Target, an ABM domain-containing protein: MITEIAQIEVKPGSEKDFEAAVAKAESIFKRCKGWKSFELHRSIEKPSRYRLHIKWETLENHTVDFRESSNFQEWRALVGPHFASPPEVEHTNTVASF

Starting binder, a nanobody (VHH): QLQLQESGPGLVKPSETLSLTCTVSGGSISSYRIYWGWIRQPPGKGLEWIGHINDYLLTSYNPSLENRVTISVDTSKNQFSLKLSSVTAADTAVYYCARSERYFGSSEKILFDYRGQGTLVTVSS

This is the structural model for those sequences.
Amino acid sequence: MITEIAQIEVKPGSEKDFEAAVAKAESIFKRCKGWKSFELHRSIEKPSRYRLHIKWETLENHTVDFRESSNFQEWRALVGPHFASPPEVEHTNTVASF
Amino acid sequence: QLQLQESGPGLVKPSETLSLTCTVSGGSISSYRIYWGWIRQPPGKGLEWIGHINDYLLTSYNPSLENRVTISVDTSKNQFSLKLSSVTAADTAVYYCARSERYFGSSEKILFDYRGQGTLVTVSS
């Protein structure tokens, strides 16, 4: 299981609409192969900056299966209009947990 | 193996819209962290970056062309396209579609890792 961490800069003034769009995505992610959990975090210091924390069973569940699916097309249609710039994405393994 | 193939009319009348399609094979247009772009080479001149579109459909265009350029994606056909409006003889060039793993930006610097064979488009009065 891996964590996708995506940093998203939202167009100033689009924050509430972006959050509303993300809230509509639950059914999309429930259909995704290997999807485990989803959290949207809003930066306290920079209110137009967000981070997604999405857990996938495998890296390829995100980078191949999701990205090449109609689920990605639906997700992109919901949230893409709100992006000020391309998301900055990385993937991590959990190496410690308490 | 990834291949890019340009298609579209080789002749366009002045003031009309130049329209080209790039068909992608051996890879997906929705691939993670990929930019799809257009470049051109006017006769006797160097390469000129036109613009690109990423996997989230965010576009970036050459500022000298941005008011006339639209780049779009048709995911169902694994294609992306160029529309350049209000063409003149100055738009006569060999047009290439291209792929890059790096953000190209609004600079005149051209970055790509794959390019099509190119197609000549002539604008004649």

The target's site includes helical residues between H62 and G80, a loop carrying F83, S85, P86 and P87, and a strand carrying E88, V89 and H91. Numbering runs sequentially along each chain and follows no antibody scheme. All structures and outcomes here are computed, and no affinity is measured. Each candidate mutates the best binder so far, called the template, and is compared with it.

Binder S28, in CDR1, rests against target E68. What does S28H do?

Prediction: The mutation is predicted to be strongly advantageous, and it enters the template. H28 still touches only E68. Its larger ring may cover the glutamate better, although the contacts alone do not explain so large a gain.

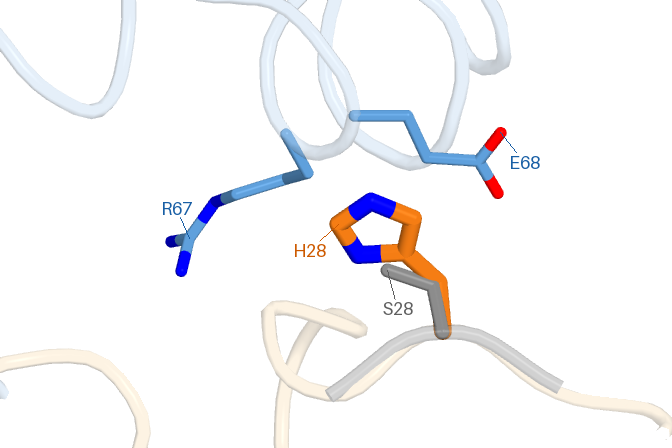
S28H beside target R67 and E68, with the old side chain gray, the new one orange and target residues blue. The close-ups each come from a single predicted structure, whose polar contacts are dashed; the text counts only contacts that most of the models share.

Binder H28 touches target E68, while D55 in CDR2 forms a salt bridge with target R67 and a hydrogen bond from its backbone to R76. How do H28Q and D55G fare together?

Prediction: Severe damage is predicted, and the template stays. The candidate has no reliable pose. Glycine cannot keep the salt bridge, a plausible cause, but the two mutations are not separated.

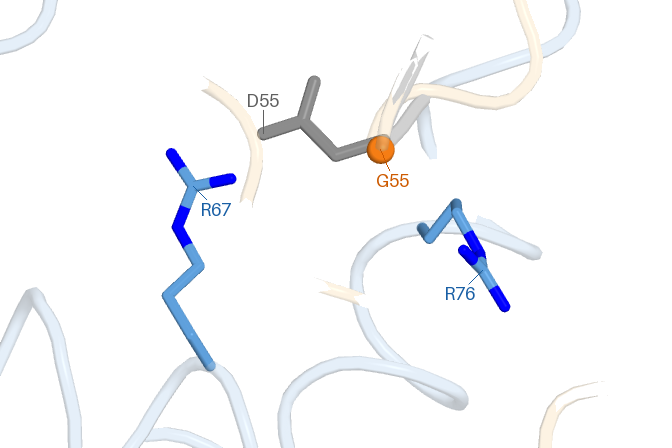
D55G, overlaid on the template's pose, with target R67 and R76.

Binder S30, in CDR1, lies against target F72. What follows from S30N?

Prediction: This is predicted to be advantageous and is carried forward. N30 keeps the F72 contact and adds a hydrogen bond to target R76, probably because its amide reaches farther than serine's hydroxyl.

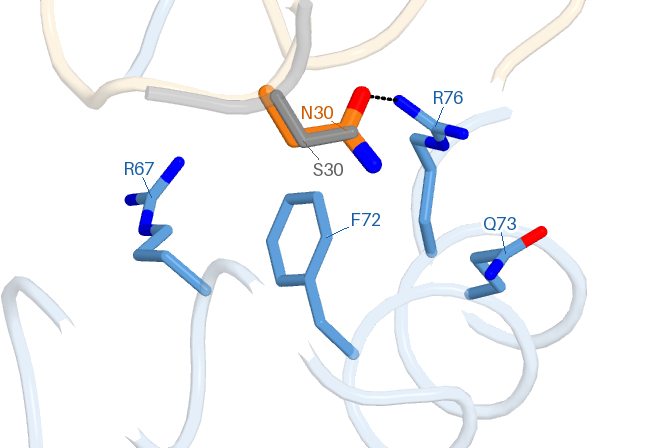
S30N with target R67, F72, Q73 and R76.

Binder Y56, in CDR2, nestles among target F72, W75, R76, F83 and P87 and hydrogen-bonds to W75. What is the effect of Y56M?

Prediction: It is predicted to be highly damaging, so Y56 remains. No dependable pose emerges. Methionine is hydrophobic but lacks the ring and hydroxyl that seem to suit this largely aromatic pocket.

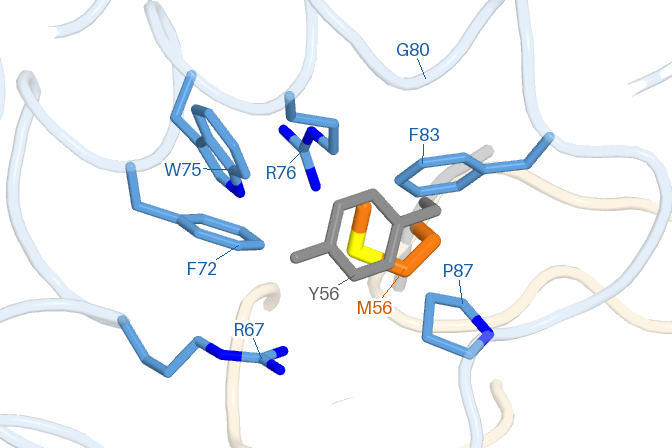
Y56M among target F72, W75, R76, F83 and P87.

Binder R33, in CDR1, only grazes target V89. How does R33N compare?

Prediction: The candidate is predicted to be advantageous and becomes the template. N33 sits against V89 and hydrogen-bonds to its backbone, while the backbone of binder N30 gains a bond to target R67. A short amide appears to fit the strand better than a long, charged side chain.

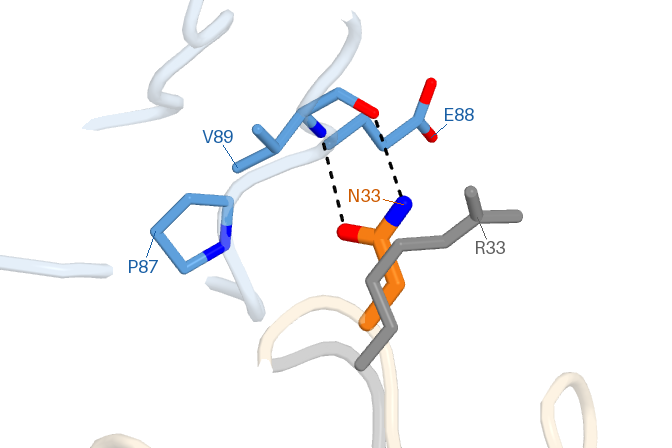
R33N with target P87, E88 and V89.

Binder Y32, in CDR1, contacts target T63, V89 and H91, and Y56 occupies the aromatic pocket. What happens with Y32M and Y56W?

Prediction: The pair is predicted to be damaging and is dropped. M32 additionally reaches target H62 and R67, and W56 reaches G80, but the bond to W75 disappears. Binder N33 also loses target V89, and binder Y35 loses target P86. The new side chains may shift the binder away from the strand and loop.

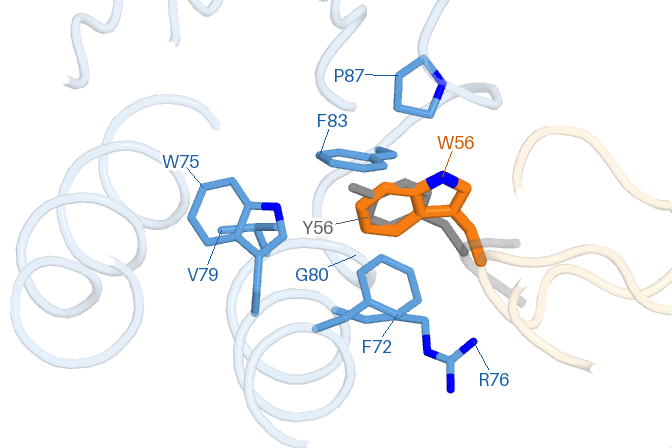
Y56W among target F72, W75, R76, G80 and F83.

Binder Y32 lies across target T63, V89 and H91. What does Y32R do alone?

Prediction: The mutation is predicted to be severely damaging, and tyrosine stays. The binder cannot be placed with confidence. Arginine probably brings a poorly accommodated charge to this patch, which is close to target R67.

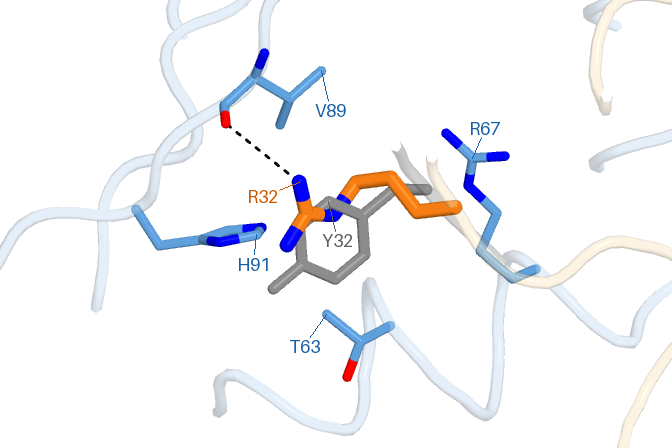
Y32R with target T63, R67, V89 and H91.

Binder N33 bonds to the backbone of target V89, and binder Y56 to target W75. What comes of N33W with Y56W?

Prediction: Heavy damage is predicted, and neither is kept. W33 still touches V89, and W56 adds target V79 and G80, but both hydrogen bonds vanish. So do the bonds from binder N30 to target R67 and from binder framework T75 to target R76, along with binder Y35's contact with target P86. Extra bulk seems a poor substitute for these interactions.

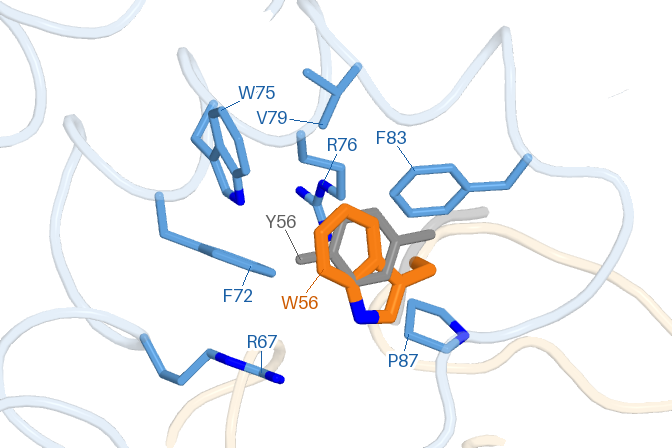
Y56W among target F72, W75, R76, V79 and F83.

Binder N30 touches target F72 and bonds to R67 and R76, while binder Y56 bonds to target W75 in the pocket. How do N30D and Y56F fare?

Prediction: Together they are predicted to be highly damaging, leaving the template unchanged. There is no trustworthy pose. Phenylalanine lacks the hydroxyl and aspartate adds a charge, and either or both could be responsible.

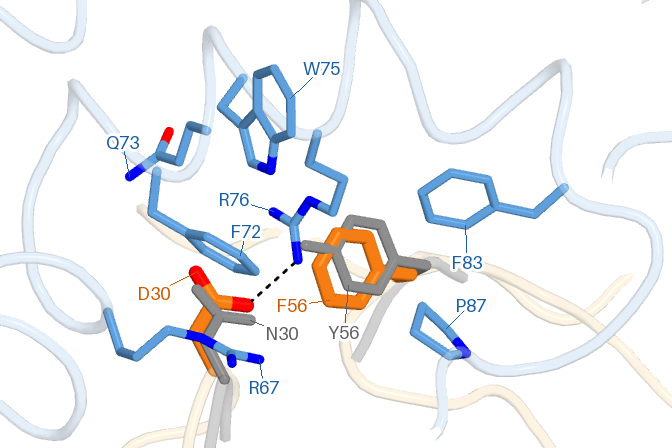
N30D and Y56F with target R67, F72, W75, R76 and F83.

Binder H28 leans on target E68. What happens if H28S restores serine in the present template?

Prediction: The reversal is predicted to be damaging, so histidine is retained. S28 scarcely reaches E68, which supports the idea that this position benefits from the larger ring.

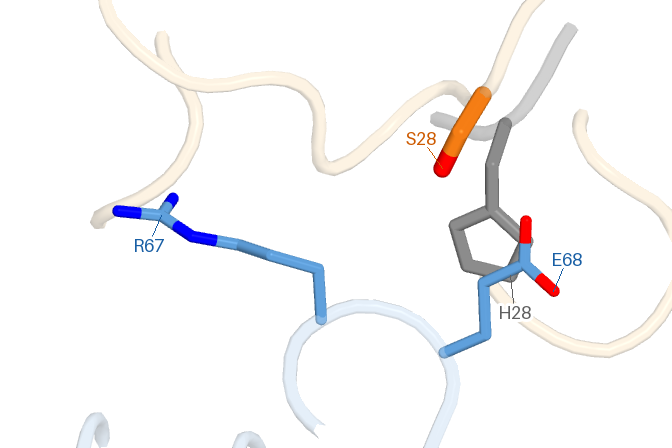
H28S beside target R67 and E68.

Binder D55 pairs with target R67 and bonds through its backbone to target R76. What is the effect of D55R?

Prediction: This mutation is predicted to be severely damaging and is discarded. No reliable pose is found. A positive charge between two target arginines would be expected to replace attraction with repulsion.

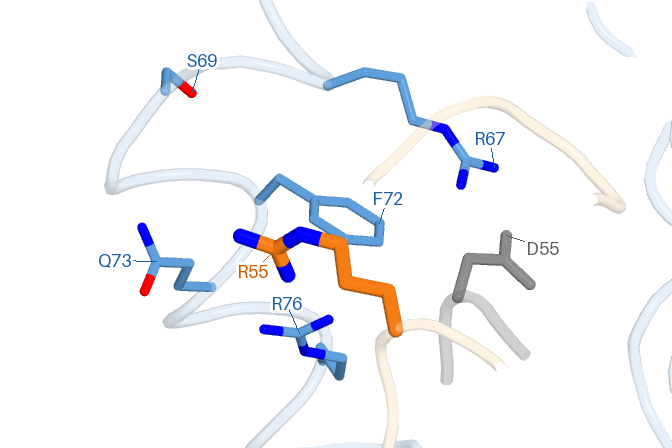
D55R, overlaid on the template's pose, with target R67, F72 and R76.

Binder L57, in CDR2, rests on target R76. How does L57F compare?

Prediction: It is predicted to be damaging, and leucine stays. F57 still touches R76, and binder N30 gains a bond to the backbone of target R67, but binder T75 loses target Q73. The ring may nudge the framework aside, though these mixed changes give no clear explanation.

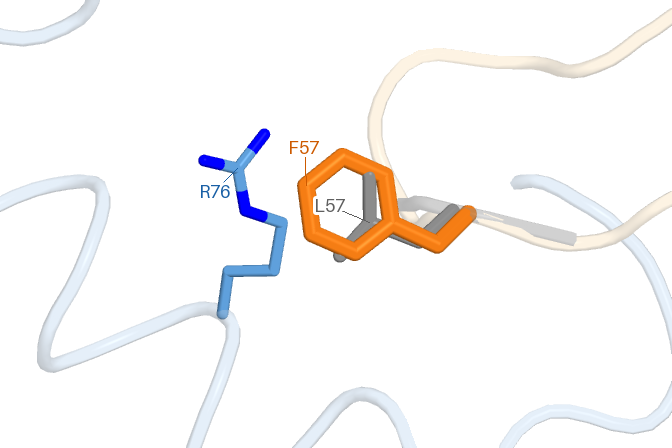
L57F against target R76.

Binder Y56 fills the pocket lined by target F72, W75, R76, F83 and P87. What follows from Y56Q?

Prediction: Severe damage is predicted, so the template keeps Y56. The candidate's placement is uncertain. Glutamine can form hydrogen bonds, but it presumably cannot replace the broad ring against these walls.

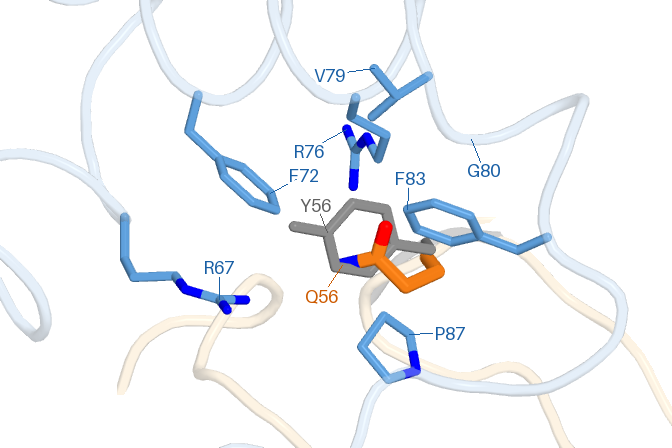
Y56Q, overlaid on the template's pose, with target F72, R76, F83 and P87.

Binder H28 contacts target E68, whereas S60 in CDR2 has no consistent target partner. What do H28S and S60D do together?

Prediction: The combination is predicted to be damaging and is set aside. S28 only brushes E68, and D60 finds no partner either. Since H28S alone fares similarly, it is probably enough to account for the loss.

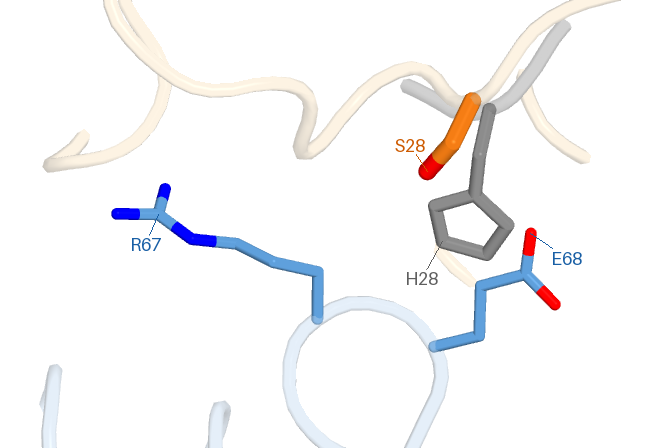
H28S with target R67 and E68.

Binder N54, in CDR2, touches target P86, and F104 in CDR3 makes no lasting target contact. What comes of N54S with F104K?

Prediction: The pair is predicted to be advantageous, and both mutations join the template. S54 still touches P86, and K104 has no steady partner. The contacts do not explain the gain, and neither mutation can be credited alone.

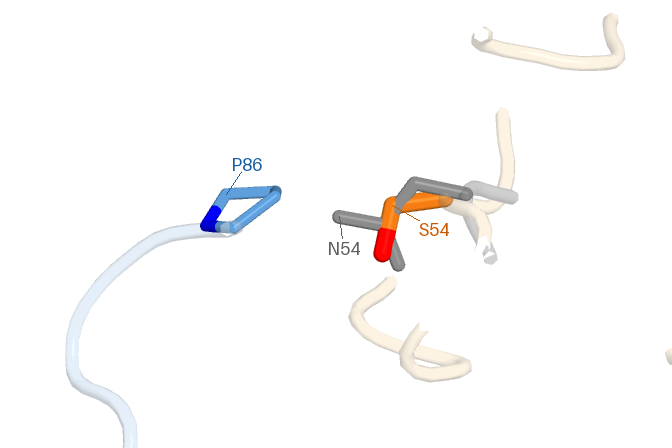
N54S beside target P86.

Binder N33 touches and bonds to target V89, while L58 in CDR2 lies against target S85 and P86. How do N33R and L58I fare?

Prediction: This candidate is predicted to be damaging and is not adopted. I58 keeps both loop contacts and binder Y32 gains target R67, but R33 loses the hydrogen bond and hardly meets V89. Given the earlier R33N result, position 33 is the likelier cause.

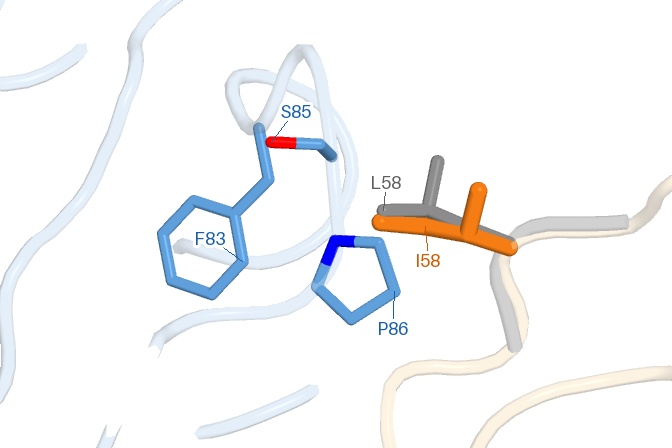
L58I with target F83, S85 and P86.

Binder I110, in CDR3, has no persistent contact with the target. What does I110L do?

Prediction: The mutation is predicted to be tolerated, with essentially no change, and the template stands. L110 also lacks a regular partner, so exchanging these similar side chains probably leaves the interface alone.

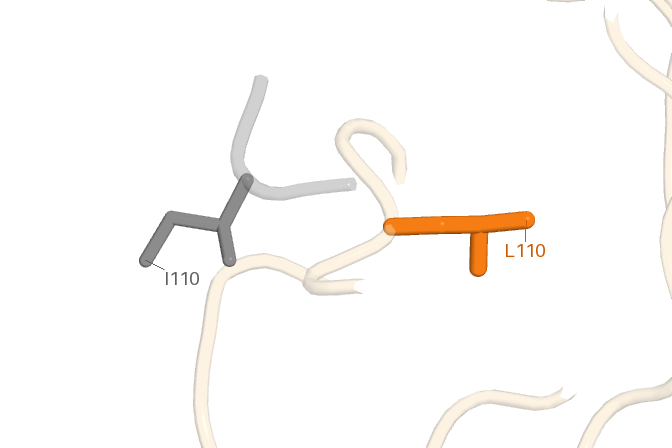
I110L, with the old binder overlaid on the new pose and no target residue near enough to draw.

Binder Y103, in CDR3, lightly brushes target E88. What is the effect of Y103H?

Prediction: It is predicted to be tolerated but neutral, so Y103 remains. H103 meets E88 just as faintly, suggesting that neither ring contributes much there.

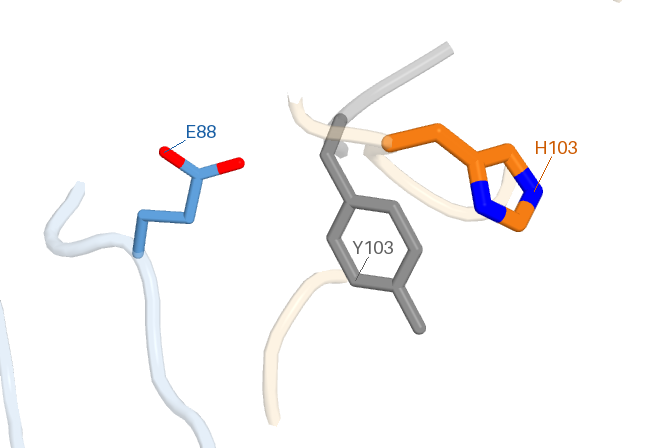
Y103H beside target E88.

The best design carries S28H, S30N, R33N, N54S and F104K. It ranks far above the start, and its interface is predicted with confidence.

Final sequence: QLQLQESGPGLVKPSETLSLTCTVSGGHINSYNIYWGWIRQPPGKGLEWIGHISDYLLTSYNPSLENRVTISVDTSKNQFSLKLSSVTAADTAVYYCARSERYKGSSEKILFDYRGQGTLVTVSS

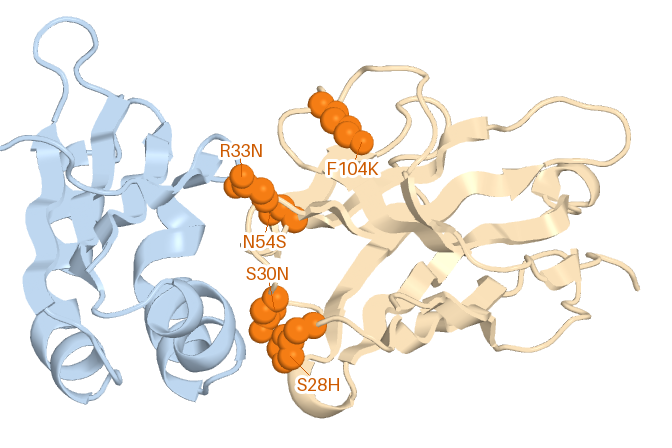
The whole final complex, with the target pale blue, the binder pale orange and side chains that differ from the start as orange spheres.

Against this target, the predictions favor a binder with tyrosine at 56, filling the aromatic pocket and bonding to target W75, and aspartate at 55, pairing with target R67. In CDR1 they favor histidine at 28 against target E68, tyrosine at 32 across target T63, V89 and H91, and short amides at 30 and 33 that bond to target R76 and the V89 backbone. Leucine at 57 is preferred to phenylalanine, and S54 with K104 is supported as a pair. Binder Y35 and L58 on target P86, binder T75 on target Q73 and R76, and a salt bridge from binder R102 to target E88 complete the modelled interface, though none is tested alone.

The predictions disfavor replacing Y56, placing arginine at binder positions 32, 33 or 55, shrinking H28 to serine, and adding bulk at the expense of hydrogen bonds.